Minibinder mutations against a bacterial ACT domain-containing protein

The target is a bacterial ACT domain-containing protein, possibly a single domain of it.

Target sequence: MEDKKKRIAVTVIGKDEVGIVAKVAAALAESNINIVDINQKILGDEFFAMTLFADRMNADLSLNEITVRLKDSVKGMSLEVTVQDLEVFQYMHRV

The site is a largely nonpolar face of the target's β-sheet, together with a strand edge and a neighbouring helix. A 64-residue minibinder covers it with strands of its own.

Starting binder: QEVVDFDDSDSPDPSDFPGARELAATRKGDIMVVIVLKDDGIYVYLAPRIAGSRWRAERIHRVQ

Backbone model:
Amino acid sequence: MEDKKKRIAVTVIGKDEVGIVAKVAAALAESNINIVDINQKILGDEFFAMTLFADRMNADLSLNEITVRLKDSVKGMSLEVTVQDLEVFQYMHRV
Amino acid sequence: QEVVDFDDSDSPDPSDFPGARELAATRKGDIMVVIVLKDDGIYVYLAPRIAGSRWRAERIHRVQ
Repeated sequence: MEDKKKRIAVTVIGKDEVGIVAKVAAALAESNINIVDINQKILGDEFFAMTLFADRMNADLSLNEITVRLKDSVKGMSLEVTVQDLEVFQYMHRV
Repeated sequence: QEVVDFDDSDSPDPSDFPGARELAATRKGDIMVVIVLKDDGIYVYLAPRIAGSRWRAERIHRVQ
């Protein structure tokens, strides 16, 4: 049986700078989080906007701890990082 | 608590989101993330598919 584990969605939004994707991806890998899909776009010719979907494999890290690590990976850049647990979201919206 | 229902097979259009200038949508299966640029900020929506081509986007974050 396929185990639909703790999938998360990460958004990174702000000033476009060199190395954003690399820094975020490295932080996820160090936390044993596997990137499943990633997409990025420049909005309004100004704002870097990235969405990625990932599977967190490390059950010991909380969503908050993951968020802190991701924010640290881009510390000093004008970026906002959000992390959403898709299992919790789907649970809240089940019929 | 903004909720936006839209009907789209591949990607939403800015006209689906009140006040949207541009958007970036990323879909994985039955979940879509939509980042929307408006005059007063950037909004993040998380949208499960609710039926066929129909989606229900709920605002989960605002970036100033």

All structures and binding outcomes here come from computation, and none has been measured. Each mutant of the binder is made from, and compared with, the best design so far, called the reference.

1. Val33Glu + Ile35Phe + Leu37Ser + Pro48Val. On the binder's third strand, Val33 rests on target Thr51 and Phe53, Ile35 on target Thr11, Ile13 and Ala49, and Leu37 on target Leu43 and Phe47. On its fourth strand, Pro48 meets target Phe89. Computed binding goes down sharply, and the binder cannot be placed reliably. A charge, a bulky ring and a small polar group all enter one nonpolar stretch, and any of them could be responsible.

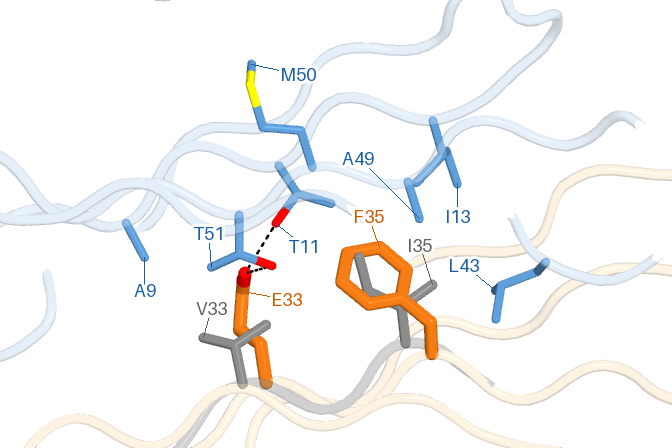
Ile35Phe and Val33Glu, with old side chains in gray, new ones in orange, and target residues including Thr11, Ile13, Ala49 and Thr51 in blue. The close-ups each come from a single predicted structure, whose polar contacts are dashed; the text follows the consensus of the predictions, so the two can differ.

2. Leu37Val. This changes only the binder leucine lying against target Leu43 and Phe47. The mutant comes out far behind in the prediction, with no dependable structure from which to read contacts. Valine is still nonpolar, but it is shorter and branches nearer the backbone, so it probably cannot cover this pair as leucine does.

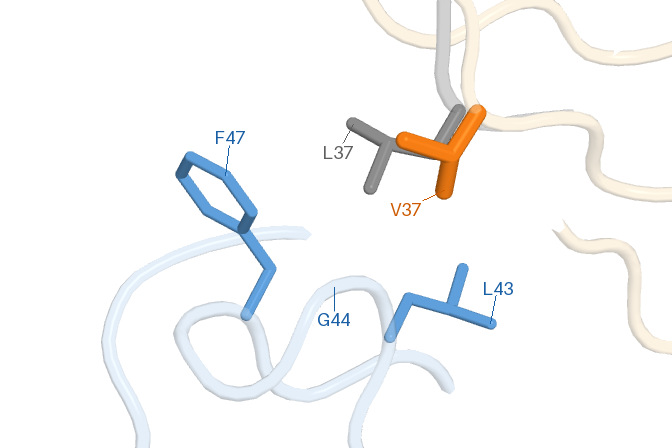
Leu37Val beside target Leu43, Gly44 and Phe47.

3. Thr26Ile. Thr26, on the binder's second strand, touches target Asn39, Thr51 and Phe53. There is a large drop in computed binding, and the binder's placement is uncertain. Isoleucine keeps threonine's branching but replaces its hydroxyl with a larger nonpolar group, which may fit poorly beside the polar target Asn39.

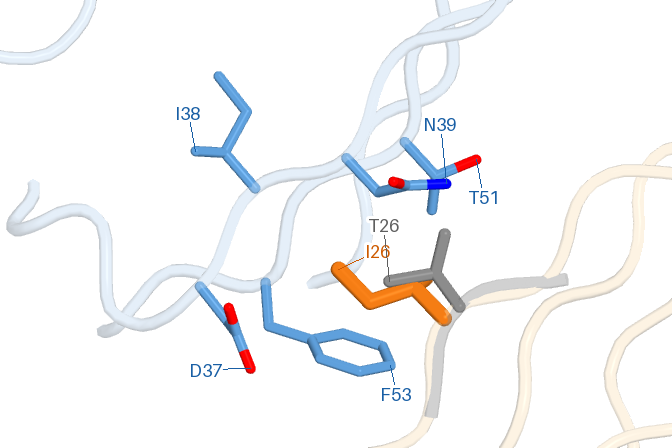
Thr26Ile with target Asp37, Ile38, Asn39, Thr51 and Phe53.

4. Leu37Ala. The binder side chain facing target Leu43 and Phe47 is cut back to a methyl group. The prediction puts this mutant far behind the reference and yields no trustworthy complex. Taken with the valine result, this suggests that the position needs leucine's reach as well as its nonpolar character.

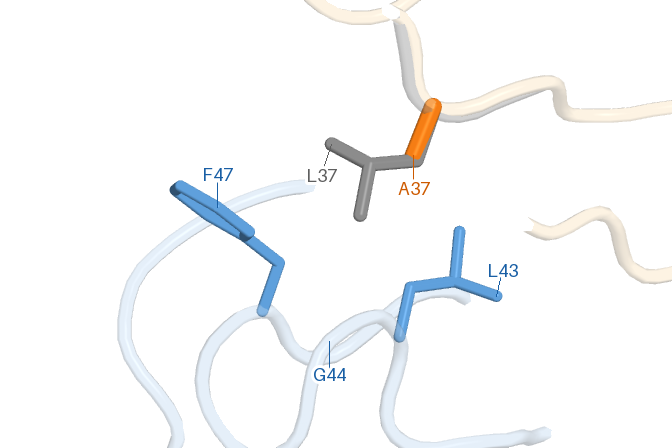
Leu37Ala laid onto the earlier design's pose, near target Leu43, Gly44 and Phe47.

5. Val33Lys. Binder Val33 sits over the target's sheet, on Thr51 and Phe53. Computed binding goes down. The lysine keeps target Thr51 and hydrogen bonds to target Thr11, but loses target Phe53. Elsewhere, binder Glu22 gains a salt bridge to target Lys41, and binder Val44 meets target Thr11. These additions probably cannot repay the lost aromatic contact and the cost of bringing a charge into the interface.

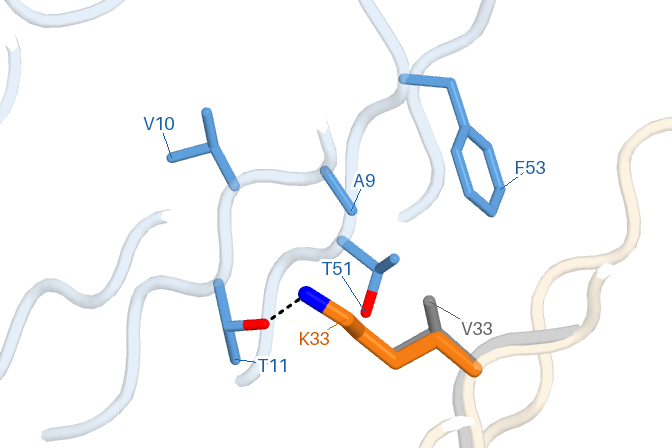
Val33Lys among target Ala9, Val10, Thr11, Thr51 and Phe53.

6. Pro48Asp. The proline lies in the binder's fourth strand, against Phe89 of the target's helix. This mutant comes out ahead in the prediction and replaces the starting design as the reference. Asp48 touches the same target ring and finds no new partner, so the contacts do not explain the gain. One possibility is that the strand benefits from losing proline, which restricts the backbone and lacks an amide hydrogen.

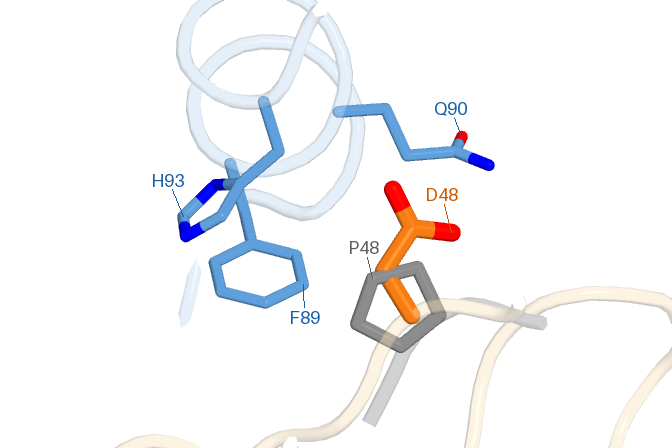
Pro48Asp next to target Phe89, Gln90 and His93.

7. Glu22Tyr + Ala25Thr + Leu46Val + Val63Tyr. Binder Glu22 hydrogen bonds to the backbone of target Gly44, while binder Ala25 has no consistent partner. Leu46 contacts target Gln84, Leu86 and Phe89, and Val63 contacts target Ile13 and Glu80. Computed binding is about level, and the reference stays. The binder sits differently, however: Tyr22 lies on target Phe89 and Met92, Val46 on target Leu43 and Ala49, and Tyr63 on target Phe53 with a hydrogen bond to target Arg7. Thr25 stays unengaged. With the whole arrangement changed, the result says little about each mutation in the original one.

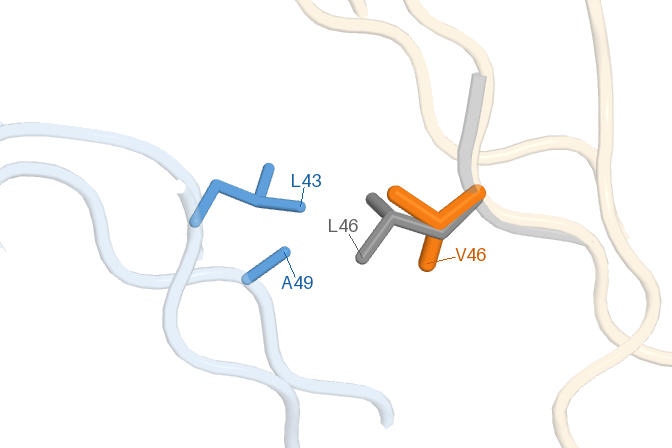
Leu46Val near target Leu43 and Ala49, with the old binder laid onto the new pose.

8. Thr26Ile. The threonine against target Asn39, Thr51 and Phe53 is replaced again, now in a binder carrying Asp48. The mutant falls behind in the prediction. This time the contacts can be read: Ile26 keeps all three partners and adds target Asp37 and Ile38, while binder Ile35 loses target Thr11. The larger side chain may cover polar groups it cannot hydrogen bond with and disturb the neighbouring strand's fit.

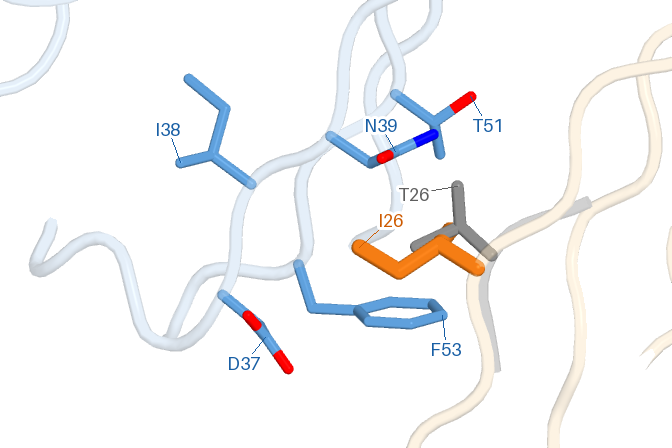
Thr26Ile shown against target Asp37, Ile38, Asn39, Thr51 and Phe53.

9. Lys28Asp. Lys28, on the binder's second strand, leans on target Val36 and Phe53. Computed binding goes up, and Asp28 joins Asp48 in the reference. The aspartate retains target Phe53 and forms a salt bridge with target Arg7, and binder Asp48 gains another with target Arg94. Swapping a positive charge for a negative one near an arginine is a likely source of the gain.

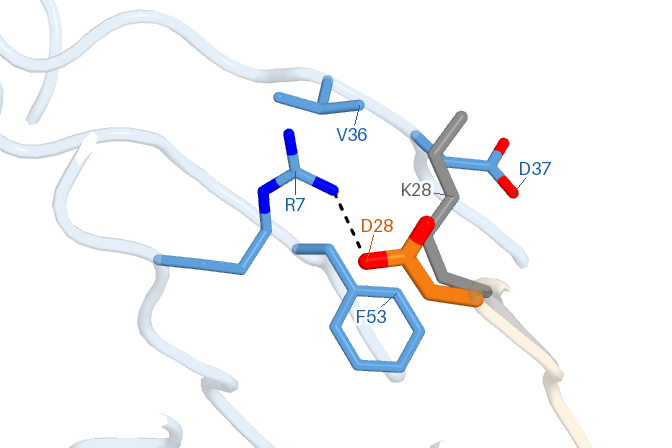
Lys28Asp with target Arg7, Val36, Asp37 and Phe53.

10. Ser9Ala + Asp28Phe + Asp48Pro + Glu58Pro. Binder Ser9 is a loop residue without a regular target contact. Asp28 engages target Arg7 and Phe53, Asp48 engages target Phe89 and Arg94, and Glu58 hydrogen bonds to target His93. The prediction shows little change, so none of these mutations is kept. Both salt bridges and the hydrogen bond disappear, and neither Ala9 nor Pro58 holds a contact. Phe28 lies against target Arg7, Val36 and Phe53, and Pro48 against target Phe89 and His93. The new ring may offset the lost polar bonds and the return of proline, but the effects cannot be separated.

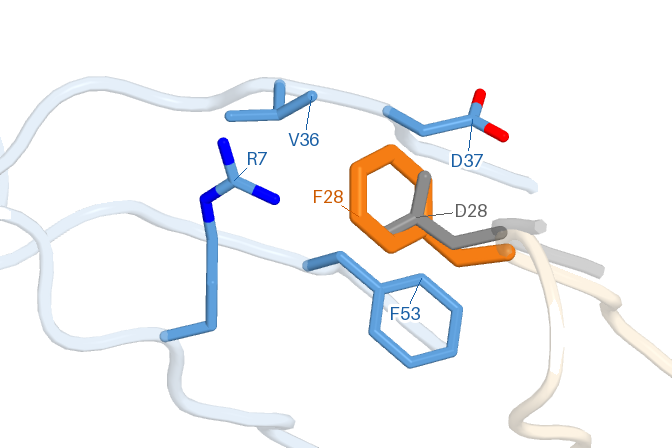
Asp28Phe beside target Arg7, Val36, Asp37 and Phe53.

11. Thr26Ile + Arg27Gly + Asp28Lys + Val63Leu. In the reference, Thr26 meets target Asn39, Thr51 and Phe53, and Arg27 only grazes target Asp37 and Phe53. Asp28 pairs with target Arg7, and Val63 rests on target Ile13 and Glu80. Computed binding goes down. Ile26 again spreads to target Asp37 and Ile38, and Lys28 trades the salt bridge to target Arg7 for one to target Asp37. Gly27 brushes target Phe53, and Leu63 keeps valine's partners. Ile26 and Lys28 are plausible causes, since each does worse in a single comparison, and glycine may also loosen the strand.

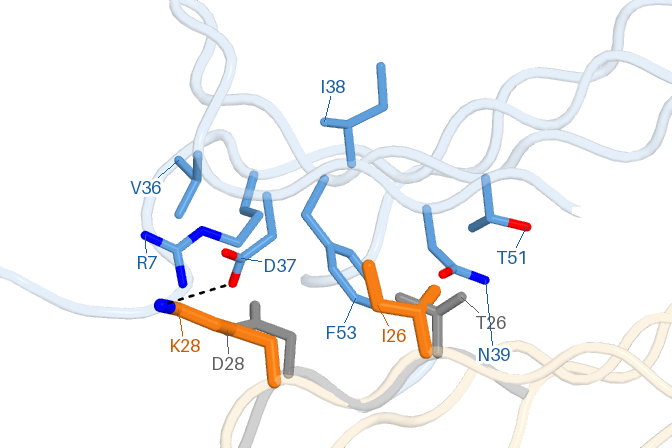
Thr26Ile and Asp28Lys with target residues including Arg7, Asp37, Asn39 and Phe53.

12. Ala24Leu. Ala24, on the binder's second strand, touches only target Lys41. The mutant comes out roughly even in the prediction and is not carried forward. Leucine additionally reaches target Asn39, Gln40 and Ala49, and binder Thr26 gains a hydrogen bond to target Asn39. There appears to be room for a larger side chain, though the extra contacts bring no clear advantage here.

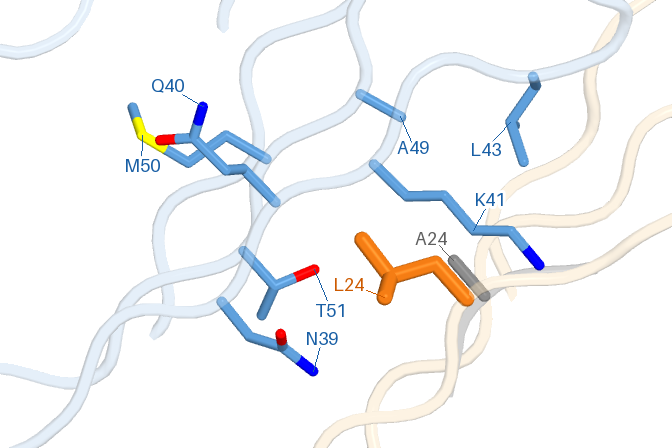
Ala24Leu among target residues including Asn39, Gln40, Lys41 and Ala49.

13. Asp10Glu. Asp10 sits in a binder loop and has no lasting contact with the target. Computed binding is essentially unchanged, and the reference stands. Glu10 finds no partner either, and a swap that preserves charge outside the interface presumably has little to alter.

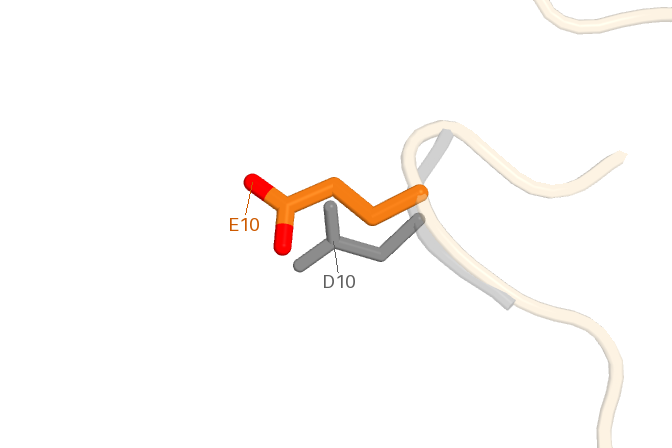
Asp10Glu, with no target residue near enough to draw.

14. Asp30Gln + Ile31Glu + Ile35Trp + Val63Arg. Binder Asp30, in a loop, makes only marginal contact with target Arg94. Ile31 spans target Phe53, Leu86, Phe89 and Gln90, where sheet meets helix. Ile35 covers target Thr11, Ile13 and Ala49, and Val63 meets target Ile13 and Glu80. Computed binding falls steeply, leaving no reliable placement. Likely causes are the charges replacing nonpolar side chains and a tryptophan too large for the space between the sheets, though no single mutation can be blamed.

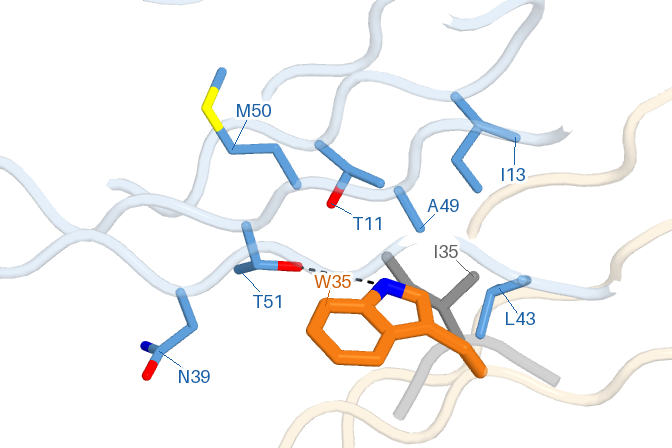
Ile35Trp with target residues including Thr11, Ile13, Ala49 and Thr51.

15. Gln1His + Asp8Thr + Ser11Glu + Ala24Leu. The first three positions lie in binder loops with no persistent target contact, and Ala24 touches target Lys41. The mutant comes out ahead in the prediction, and all four mutations enter the reference. The new loop residues remain unengaged, while Leu24 again meets target Asn39, Gln40, Lys41 and Ala49. Target Asn39 now hydrogen bonds with both binder Thr26 and the backbone of binder Ala25, which suggests closer pairing of the strands. Since Ala24Leu alone is neutral, the loop changes seem to contribute, by a route the contacts do not reveal.

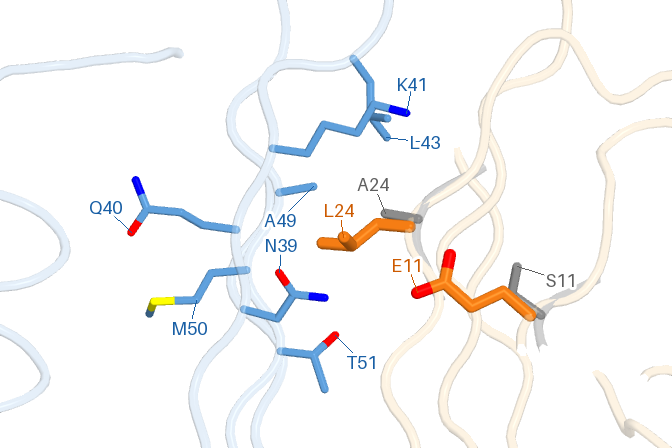
Ala24Leu and Ser11Glu, with target residues including Asn39, Gln40, Lys41 and Ala49.

16. Asp48Val. In this reference, binder Asp48 touches target Phe89 and no longer shows the salt bridge to target Arg94. Computed binding holds about steady, and aspartate is retained. Valine rests on the same target ring. That such different side chains fare alike suggests the gain in mutant 6 owes more to removing proline than to adding a charge.

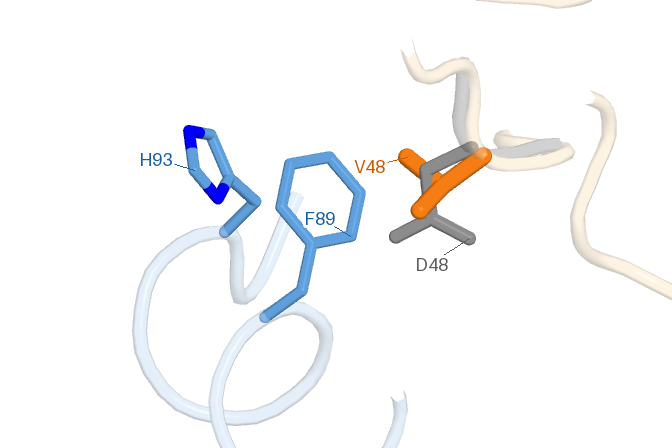
Asp48Val beside target Phe89 and His93.

The best design is mutant 15, which differs from the start by Gln1His + Asp8Thr + Ser11Glu + Ala24Leu + Lys28Asp + Pro48Asp. It comes out far ahead of the starting binder in the prediction, and its interface is modelled with confidence.

Final binder: HEVVDFDTSDEPDPSDFPGARELLATRDGDIMVVIVLKDDGIYVYLADRIAGSRWRAERIHRVQ

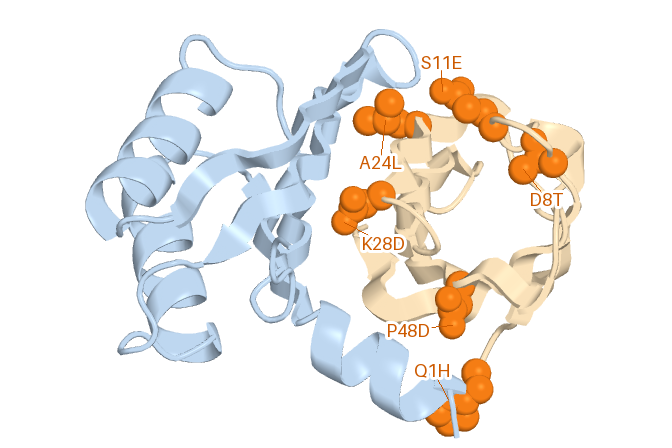
The whole final complex, with the target in pale blue, the binder in pale orange, and side chains that differ from the start as orange spheres.

Against this target, the predictions favor a core of medium-sized nonpolar side chains. Binder Val33 covers target Thr51 and Phe53, Ile35 covers target Thr11, Ile13 and Ala49, and Leu37 reaches target Leu43 and Phe47. Binder Ile31 and Leu46 meet the target's helix, while binder Ile42 and Val63 flank target Ile13. The evidence is firmest for Leu37 and Val33, which are mutated singly.

Around that core, the favored design bonds the backbone of binder Leu23 and Ala25 to target Lys41 and Asn39. It has a small polar threonine at binder position 26 and an aspartate at 28 facing target Arg7, where phenylalanine may also be tolerated. Binder position 24 accepts alanine or leucine, and 48 does about equally well with aspartate or valine. Hydrogen bonds from binder Glu22, Glu58 and His61 to target Gly44, His93 and Glu80, respectively, complete the rim, though none is tested alone.

The predictions argue against shortening binder Leu37, placing isoleucine at 26 or lysine at 28 or 33, and, less consistently, keeping proline at 48. Aromatic rings at binder position 35 and charges at 31 or 63 also look unfavorable, although that evidence comes only from combined mutations.